Researcher: The target is a DinB-like domain-containing protein from Planctomycetota.

Target sequence: MKRSEAFSIQEEADFLQALLQEIESVCQDFQQISQADPKISGWSVGQHCEHILKADRLNLRAIRVLLEGGGEPVQEEQAPHPILKVGVIPRGVAEAPRFVLPKGSPDQEQLGILVQRVLTDWNEIRNQVLQSGKAESGESRRGISHHELGLLDIVSWVRFARIHTEHHLIIIRAIRGTIA

Starting minibinder: DYEELYKLAKEYKKSGSSLYTMVLLAIFNYLQDNGIVTDKEIAEIRNSEEKIEEAVEVFYKYVKEQEKKEKKKQ

The predicted pose of the binder on its target:
């Protein structure tokens, strides 16, 4: 019998944590954050980092709100958005809201502050996320609307945060691999 | 632009946009980053429409005050 193709909350949380630790390492290296390759992306490594971290700040706030009992009821009958089902974001398909876009050339000190804030926020909620995902039986789920993906519960928000973070980290790795 | 974030909060609340919540969360993050609210206070604020509206106005007032300080620094 096939197992579900959806990732478990444990796997998603572990993956997200590893990705955030990689971003932390990238942000500590001034030479890396300045790297750019227009053939790969219109953004530098640092701009991708800024975008990831701004977006994850919001994603983690949404998750915290859900852990605190906020949000709106979720109906079980909705099919997941294709991005959540497939687990990847295609290049050039969606545009981020303006308030999570990078603002010019990022300052390494500001990136360092931002990445530490994101890591702190994640560390504060991670265990509760894991407990919430394991108690999946039948109780009313709550969600917060994502402008592209619709109403997402905790598990879906964590999965989206991982997918989005990974998407940009793949671009970062490509830029770094082509510039020595 | 933080002033644009305030305008979006007003517009999205009026229109019922699905982005309203995310704009509010961005505003709450800004207020926390500037030492105006804590996570506990955000949790209390978000449970009341009156407190949410007050927080959005506090956000706007603070943004305008910071703009004045930047102009005086030339």
């Amino acid at each position: 019998m096939k197992r579900s193709e959806a990732f478990s909350i444990q796997e998603e949380a572990d993956f997200l944590q590893a990705l955030l630790q990689e971003i932390e390492s990238v942000c500590q290296d001034f030479q890396q954050i300045s790297q750019a390759d227009p053939k790969i992306s219109g953004w530098s490594v640092g701009q991708h980092c800024e975008h990831i971290l701004k977006a994850d700040r919001l994603n983690l706030r949404a998750i915290r709100v859900l852990l605190e009992g906020g949000g709106e009821p979720v109906q079980e009958e909705q099919a997941p958005h294709p991005i959540l089902k497939v687990g990847v974001i295609p290049r050039g398909v969606a545009e981020a809201p303006r308030f999570v876009l990078p603002k010019g050339s990022p300052d390494q000190e500001q990136l360092g502050i931002l990445v530490q804030r994101v890591l702190t926020d994640w560390n504060e909620i991670r265990n509760q996320v894991l407990q919430s995902g394991k108690a999946e039986s039948g109780e009313s789920r709550r969600g917060i609307s994502h402008h592209e993906l619709g109403l997402l519960d905790i598990v879906s928000w964590v999965r989206f945060a991982r997918i989005h973070t990974e998407h940009h980290l793949i671009i970062i790795r490509a830029i770094r691999g082509t510039i020595a | 632009d933080y002033e644009e974030l305030y305008k979006l909060a007003k517009e999205y609340k009026k229109s019922g946009s699905s982005l309203y919540t995310m704009v509010l969360l961005a505003i709450f993050n800004y207020l926390q980053d500037n030492g105006i609210v804590t996570d506990k206070e955000i949790a209390e604020i978000r449970n009341s429409e009156e407190k949410i509206e007050e927080a959005v106005e506090v956000f706007y007032k603070y943004v305008k005050e910071q703009e004045k300080k930047e102009k005086k620094k030339q």

Modeller: The structures are models, so every effect on binding is a prediction, not a measurement.

Researcher: The first round makes E4D, S18Y and I42W in the binder. E4 forms a salt bridge with target R98, S18 grazes target S145 and H147, and I42 grazes target R61. Is binding weaker or stronger?

Modeller: Much weaker, the prediction says. Y18 meets target H147 and W42 meets target V65, but D4 loses the salt bridge. Aspartate may be too short, or the rings too bulky.

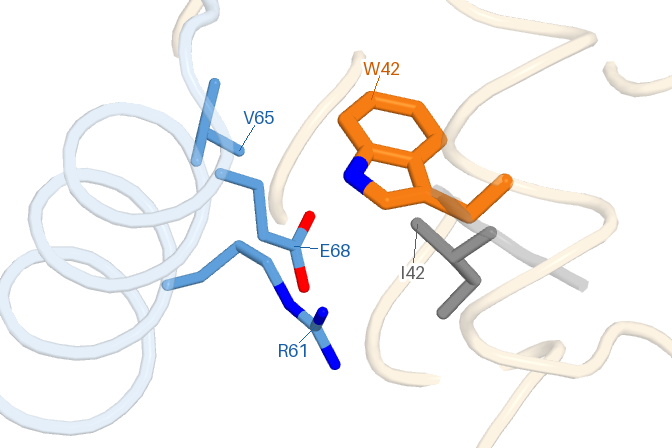
I42W near target R61, V65 and E68, with old side chains gray, new ones orange and target residues blue. Throughout, dashed lines are the polar contacts of just the one model drawn; the discussion ignores those that don't recur across predictions.

Researcher: Next come E4R, L25S and A43E. In helix 2, L25 rests against target R61 and A62, while A43 brushes target E68. Is this an improvement?

Modeller: No, a large predicted step backward, with no reliable binding pose. Plausibly, serine gives up hydrophobic packing, while R4 and E43 face like charges on target R98 and E68.

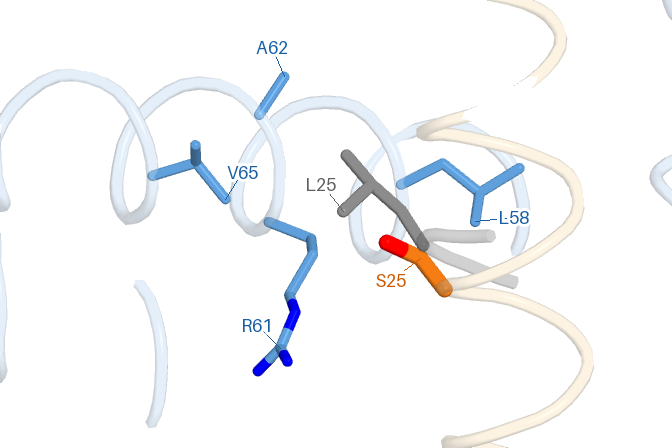
L25S near target L58, R61, A62 and V65.

Researcher: D33, also in helix 2, forms a salt bridge with target R57. Does D33W weaken the interaction?

Modeller: Yes, severely in the prediction, and the binder cannot be placed confidently. Tryptophan brings bulk without the negative charge that probably holds this arginine.

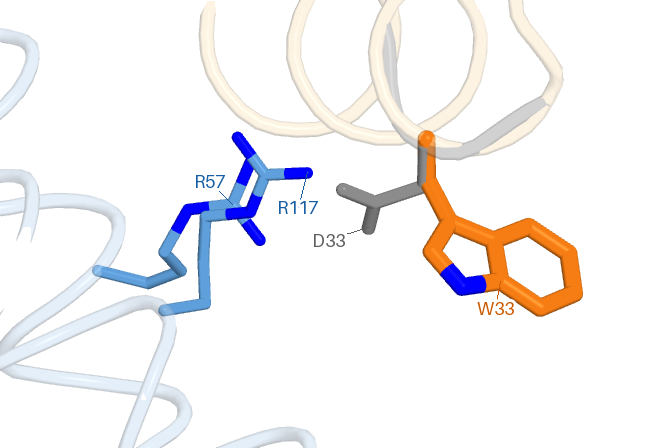
D33W overlaid on the parent's pose, near target R57 and R117.

Researcher: Would D33P, at that same salt bridge, bind more weakly or more strongly?

Modeller: Far more weakly, by prediction, again without a dependable pose. Proline also removes the charge and may disrupt the helix.

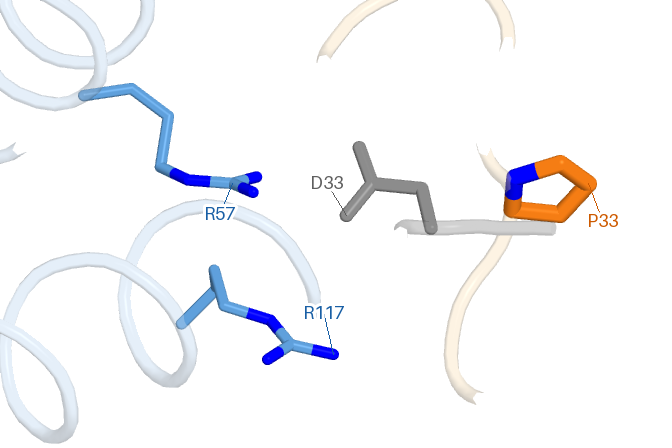
D33P overlaid on the parent's pose, near target R57 and R117.

Researcher: L5, in helix 1, lies against target F99. Does L5F improve on the parent sequence?

Modeller: No, it is predicted to be on par, so leucine stays. F5 keeps the contact, and binder L19 and M22 also reach that ring. Either hydrophobic residue seems adequate.

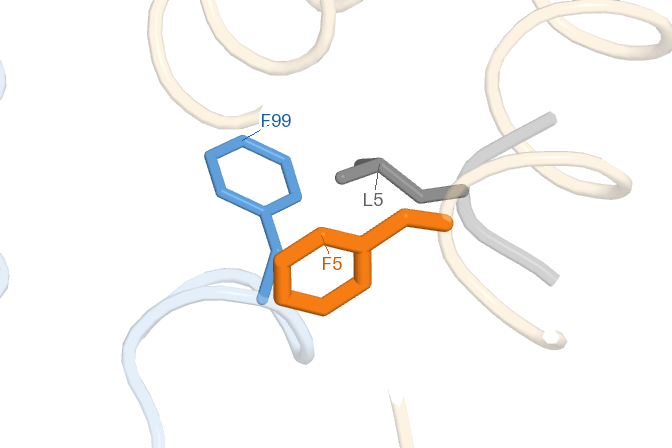
L5F beside target F99.

Researcher: Now L25A, A26L and A43L. L25 covers target R61 and A62, A26 skims target L58 and F99, and A43 skims target E68. Does the interaction weaken?

Modeller: Yes, it is expected to weaken. L26 packs against target L58 and F99, A25 keeps only target R61, and L43 makes no lasting contact. The binder shifts, losing its salt bridge to target R98 and hydrogen bonds to target R61. Moving bulk along helix 2 may unseat it.

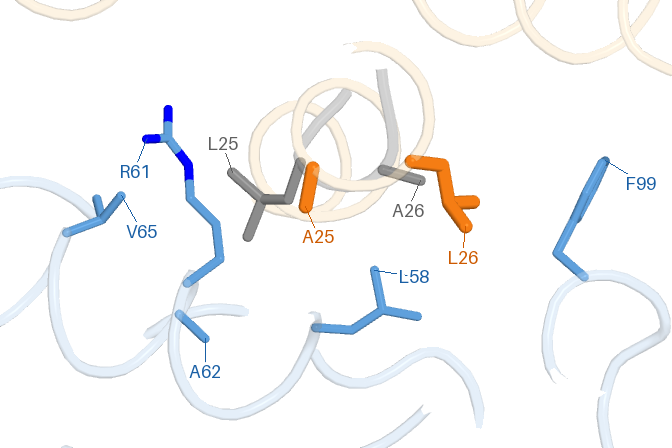
L25A and A26L near target L58, R61, A62 and F99.

Researcher: Take Q32N, A43R and S48D. Q32 hydrogen-bonds to target R57 and R61, A43 hardly reaches target E68, and loop residue S48 has no regular partner. Weaker or stronger?

Modeller: Stronger, most likely, and this becomes the parent sequence. N32 bonds to target R57, R43 lies against target E68, and D48 stays uninvolved. Binder M22 gains target I144, and binder L25 gains target V65. Helix 2 may sit more snugly, but no single substitution can claim the credit.

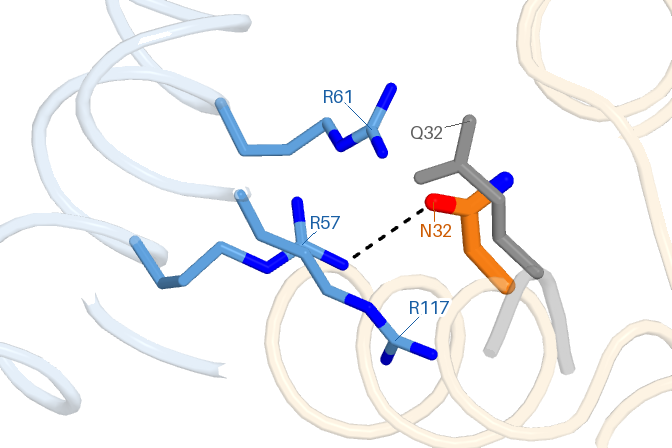
Q32N near target R57, R61 and R117.

Researcher: What about A26G, D33L and N34D? In this parent, A26 touches target F99, D33 bridges target R57 and R117, and N34 has no consistent partner. Any improvement?

Modeller: No, predicted binding falls sharply, and no convincing pose emerges. Glycine may loosen the helix, and a neighboring aspartate apparently cannot rescue the loss of D33.

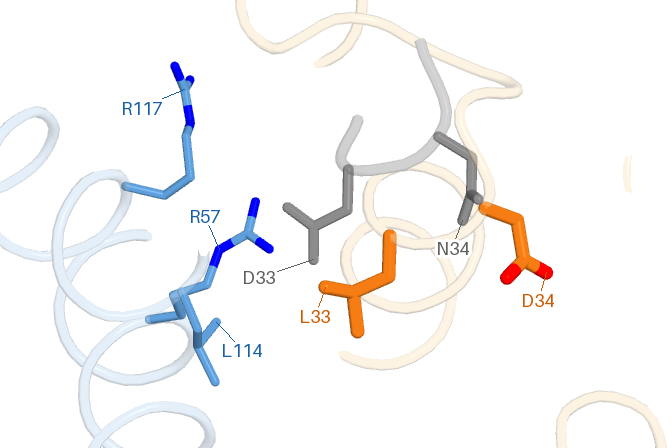
D33L and N34D near target R57, L114 and R117.

Researcher: Next are N29F, D33Q and N34Y. N29 hydrogen-bonds to target R57 and R61, beside D33's salt bridges and the unengaged N34. Do these weaken the interaction?

Modeller: Yes, the modelled loss is large and the placement uncertain. Phenylalanine cannot make asparagine's side-chain hydrogen bonds, and glutamine is uncharged, so the polar network probably unravels.

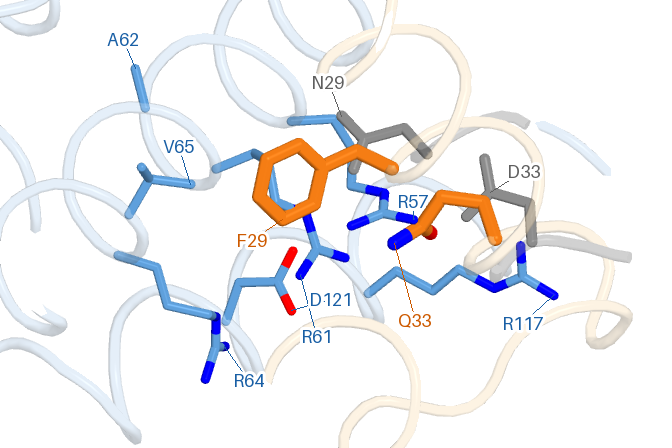
D33Q and N29F overlaid on the parent's pose, near target R57, R61 and R117.

Researcher: M22, in helix 2, nestles against target L58, I144 and W157. Would M22A bind more weakly or more strongly?

Modeller: More weakly, most likely. A22 touches target F99 but loses all three original partners. Alanine seems too small to fill this hydrophobic patch.

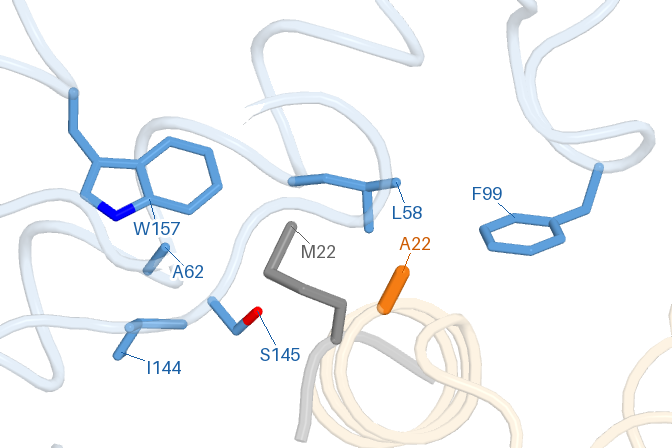
M22A near target L58, F99, I144 and W157.

Researcher: Consider N32Q, R43A and E49P. N32 bonds to target R57, R43 leans on target E68, and E49, in helix 4, makes no sustained contact. Is this an improvement?

Modeller: No, a predicted step backward. Q32 bonds to target R61 instead, A43 scarcely meets target E68, and P49 stays uninvolved. The longer amide may fit less well, or proline may disturb helix 4.

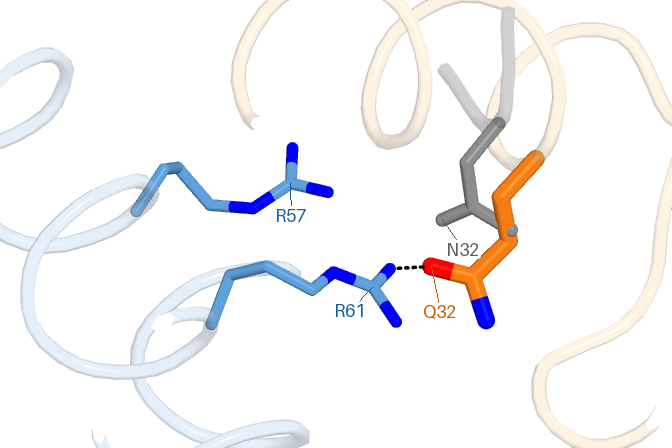
N32Q near target R57 and R61.

Researcher: Now L5I, L25K and A26V. L5 and A26 contact target F99, while L25 covers target R61, A62 and V65. Does the interaction weaken?

Modeller: Yes, the prediction is far worse and offers no trustworthy pose. Lysine puts positive charge beside target R61, and the beta-branched isoleucine and valine may suit these helices poorly.

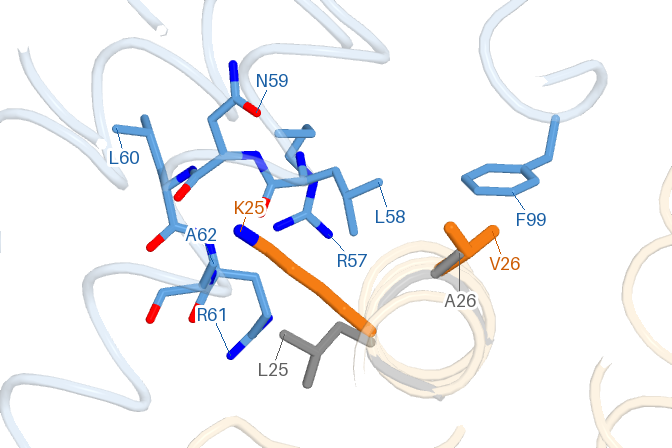
L25K and A26V overlaid on the parent's pose, near target R61, A62 and F99.

Researcher: Then L5K, N34V and I42F. L5 sits on target F99, N34 lacks a partner, and I42, in helix 3, just brushes target R61. Weaker or stronger?

Modeller: Much weaker, by prediction. K5 largely loses target F99, and V34 remains unengaged. F42 reaches target V65, while binder L25 loses it. Both aromatics tried at 42 accompany large drops, suggesting crowding, though neither appears alone.

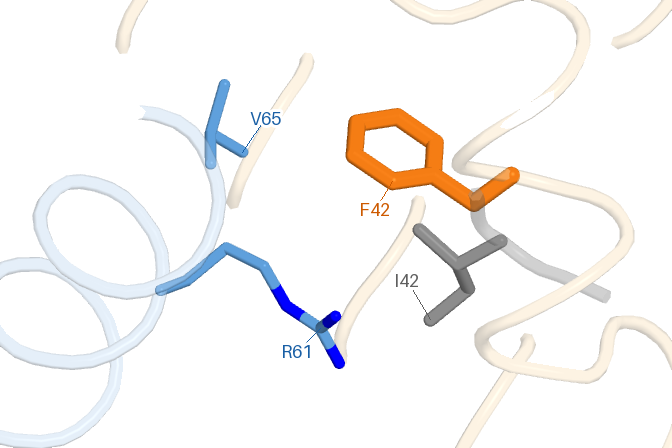
I42F near target R61 and V65.

Researcher: Are Y2Q, E4Q and N29Q an improvement? Y2 touches target K103, E4 now only grazes target R98, and N29 bonds to target R57 and R61.

Modeller: No, they are predicted to be a setback. Q2 and Q4 make no lasting contacts. Q29 keeps target R61 but bonds to the backbone of target K54 and L58, and binder D33 loses some contact with target R117. The extra length may displace the polar network.

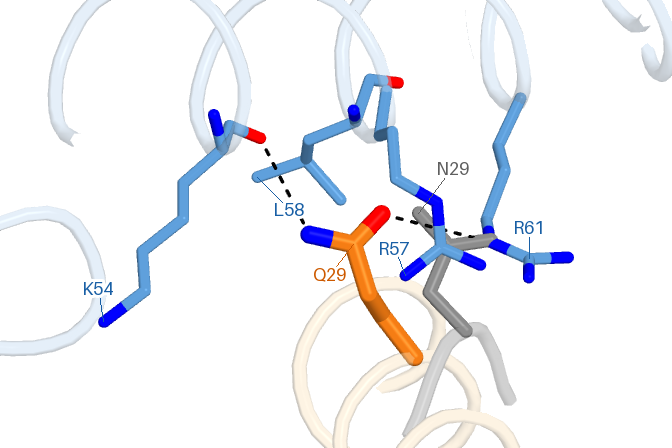
N29Q near target K54, R57, L58 and R61.

Researcher: R43, in helix 3, lies against target E68. Does R43A alone weaken the interaction?

Modeller: No, the predicted interaction tightens, and this becomes the parent sequence. A43 still meets target E68, and the binder shifts. Its S18 gains a hydrogen bond to the backbone of target H147 and its L19 reaches target P97, though some packing on target I144 and V65 goes. Alanine may let the binder settle better, but the contacts alone don't explain the gain. The earlier setback involving R43A therefore probably reflects N32Q or E49P.

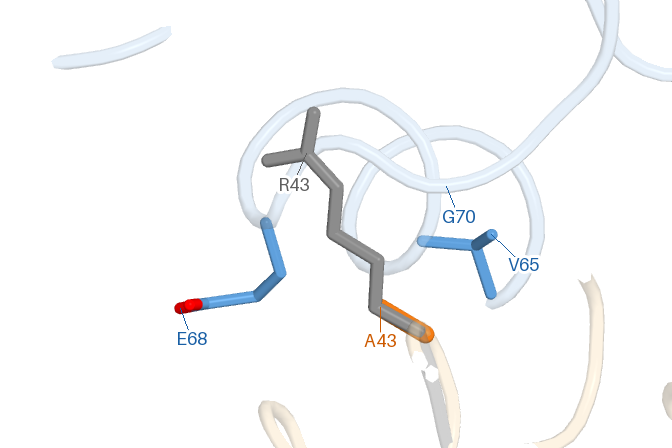
R43A near target V65, E68 and G70, with the earlier binder overlaid on the new pose.

Researcher: Which design is best overall?

Modeller: That one, which differs from the start only by Q32N and S48D, with their contributions unseparated. It is predicted to bind far better, with a confidently modelled interface.

Final sequence: DYEELYKLAKEYKKSGSSLYTMVLLAIFNYLNDNGIVTDKEIAEIRNDEEKIEEAVEVFYKYVKEQEKKEKKKQ

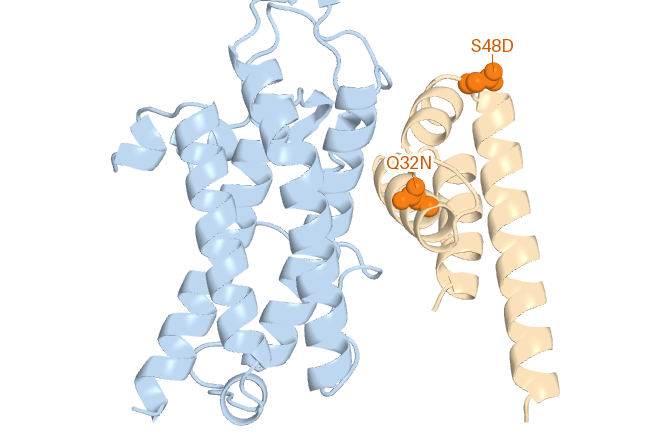
The final complex, with the target pale blue, the binder pale orange and side chains differing from the start as orange spheres.

Researcher: What does this target want from a binder?

Modeller: The predictions favor a helix 2 that is hydrophobic at one end and polar at the other. Binder M22 fills the patch around target L58, F99 and W157, and binder L25 covers target L58, R61 and A62. Binder L5 and V23 also pack against target F99, with phenylalanine tolerated at 5.

At the polar end, they favor short amides at binder positions 29 and 32, bonding to target R61, and aspartate at 33, pairing with target R57 and R117. Binder D39 adds salt bridges to target R61 and R64, and binder E4 adds one to target R98. At binder position 43, alanine fares better than arginine, despite the acidic target E68 nearby.

Above all, they argue against removing the charge at 33, and against shrinking M22. More tentatively, since these substitutions come in combinations, they disfavor small or charged residues at 25, larger residues at 29, replacements for A26, lysine at 5 and aromatics at 42.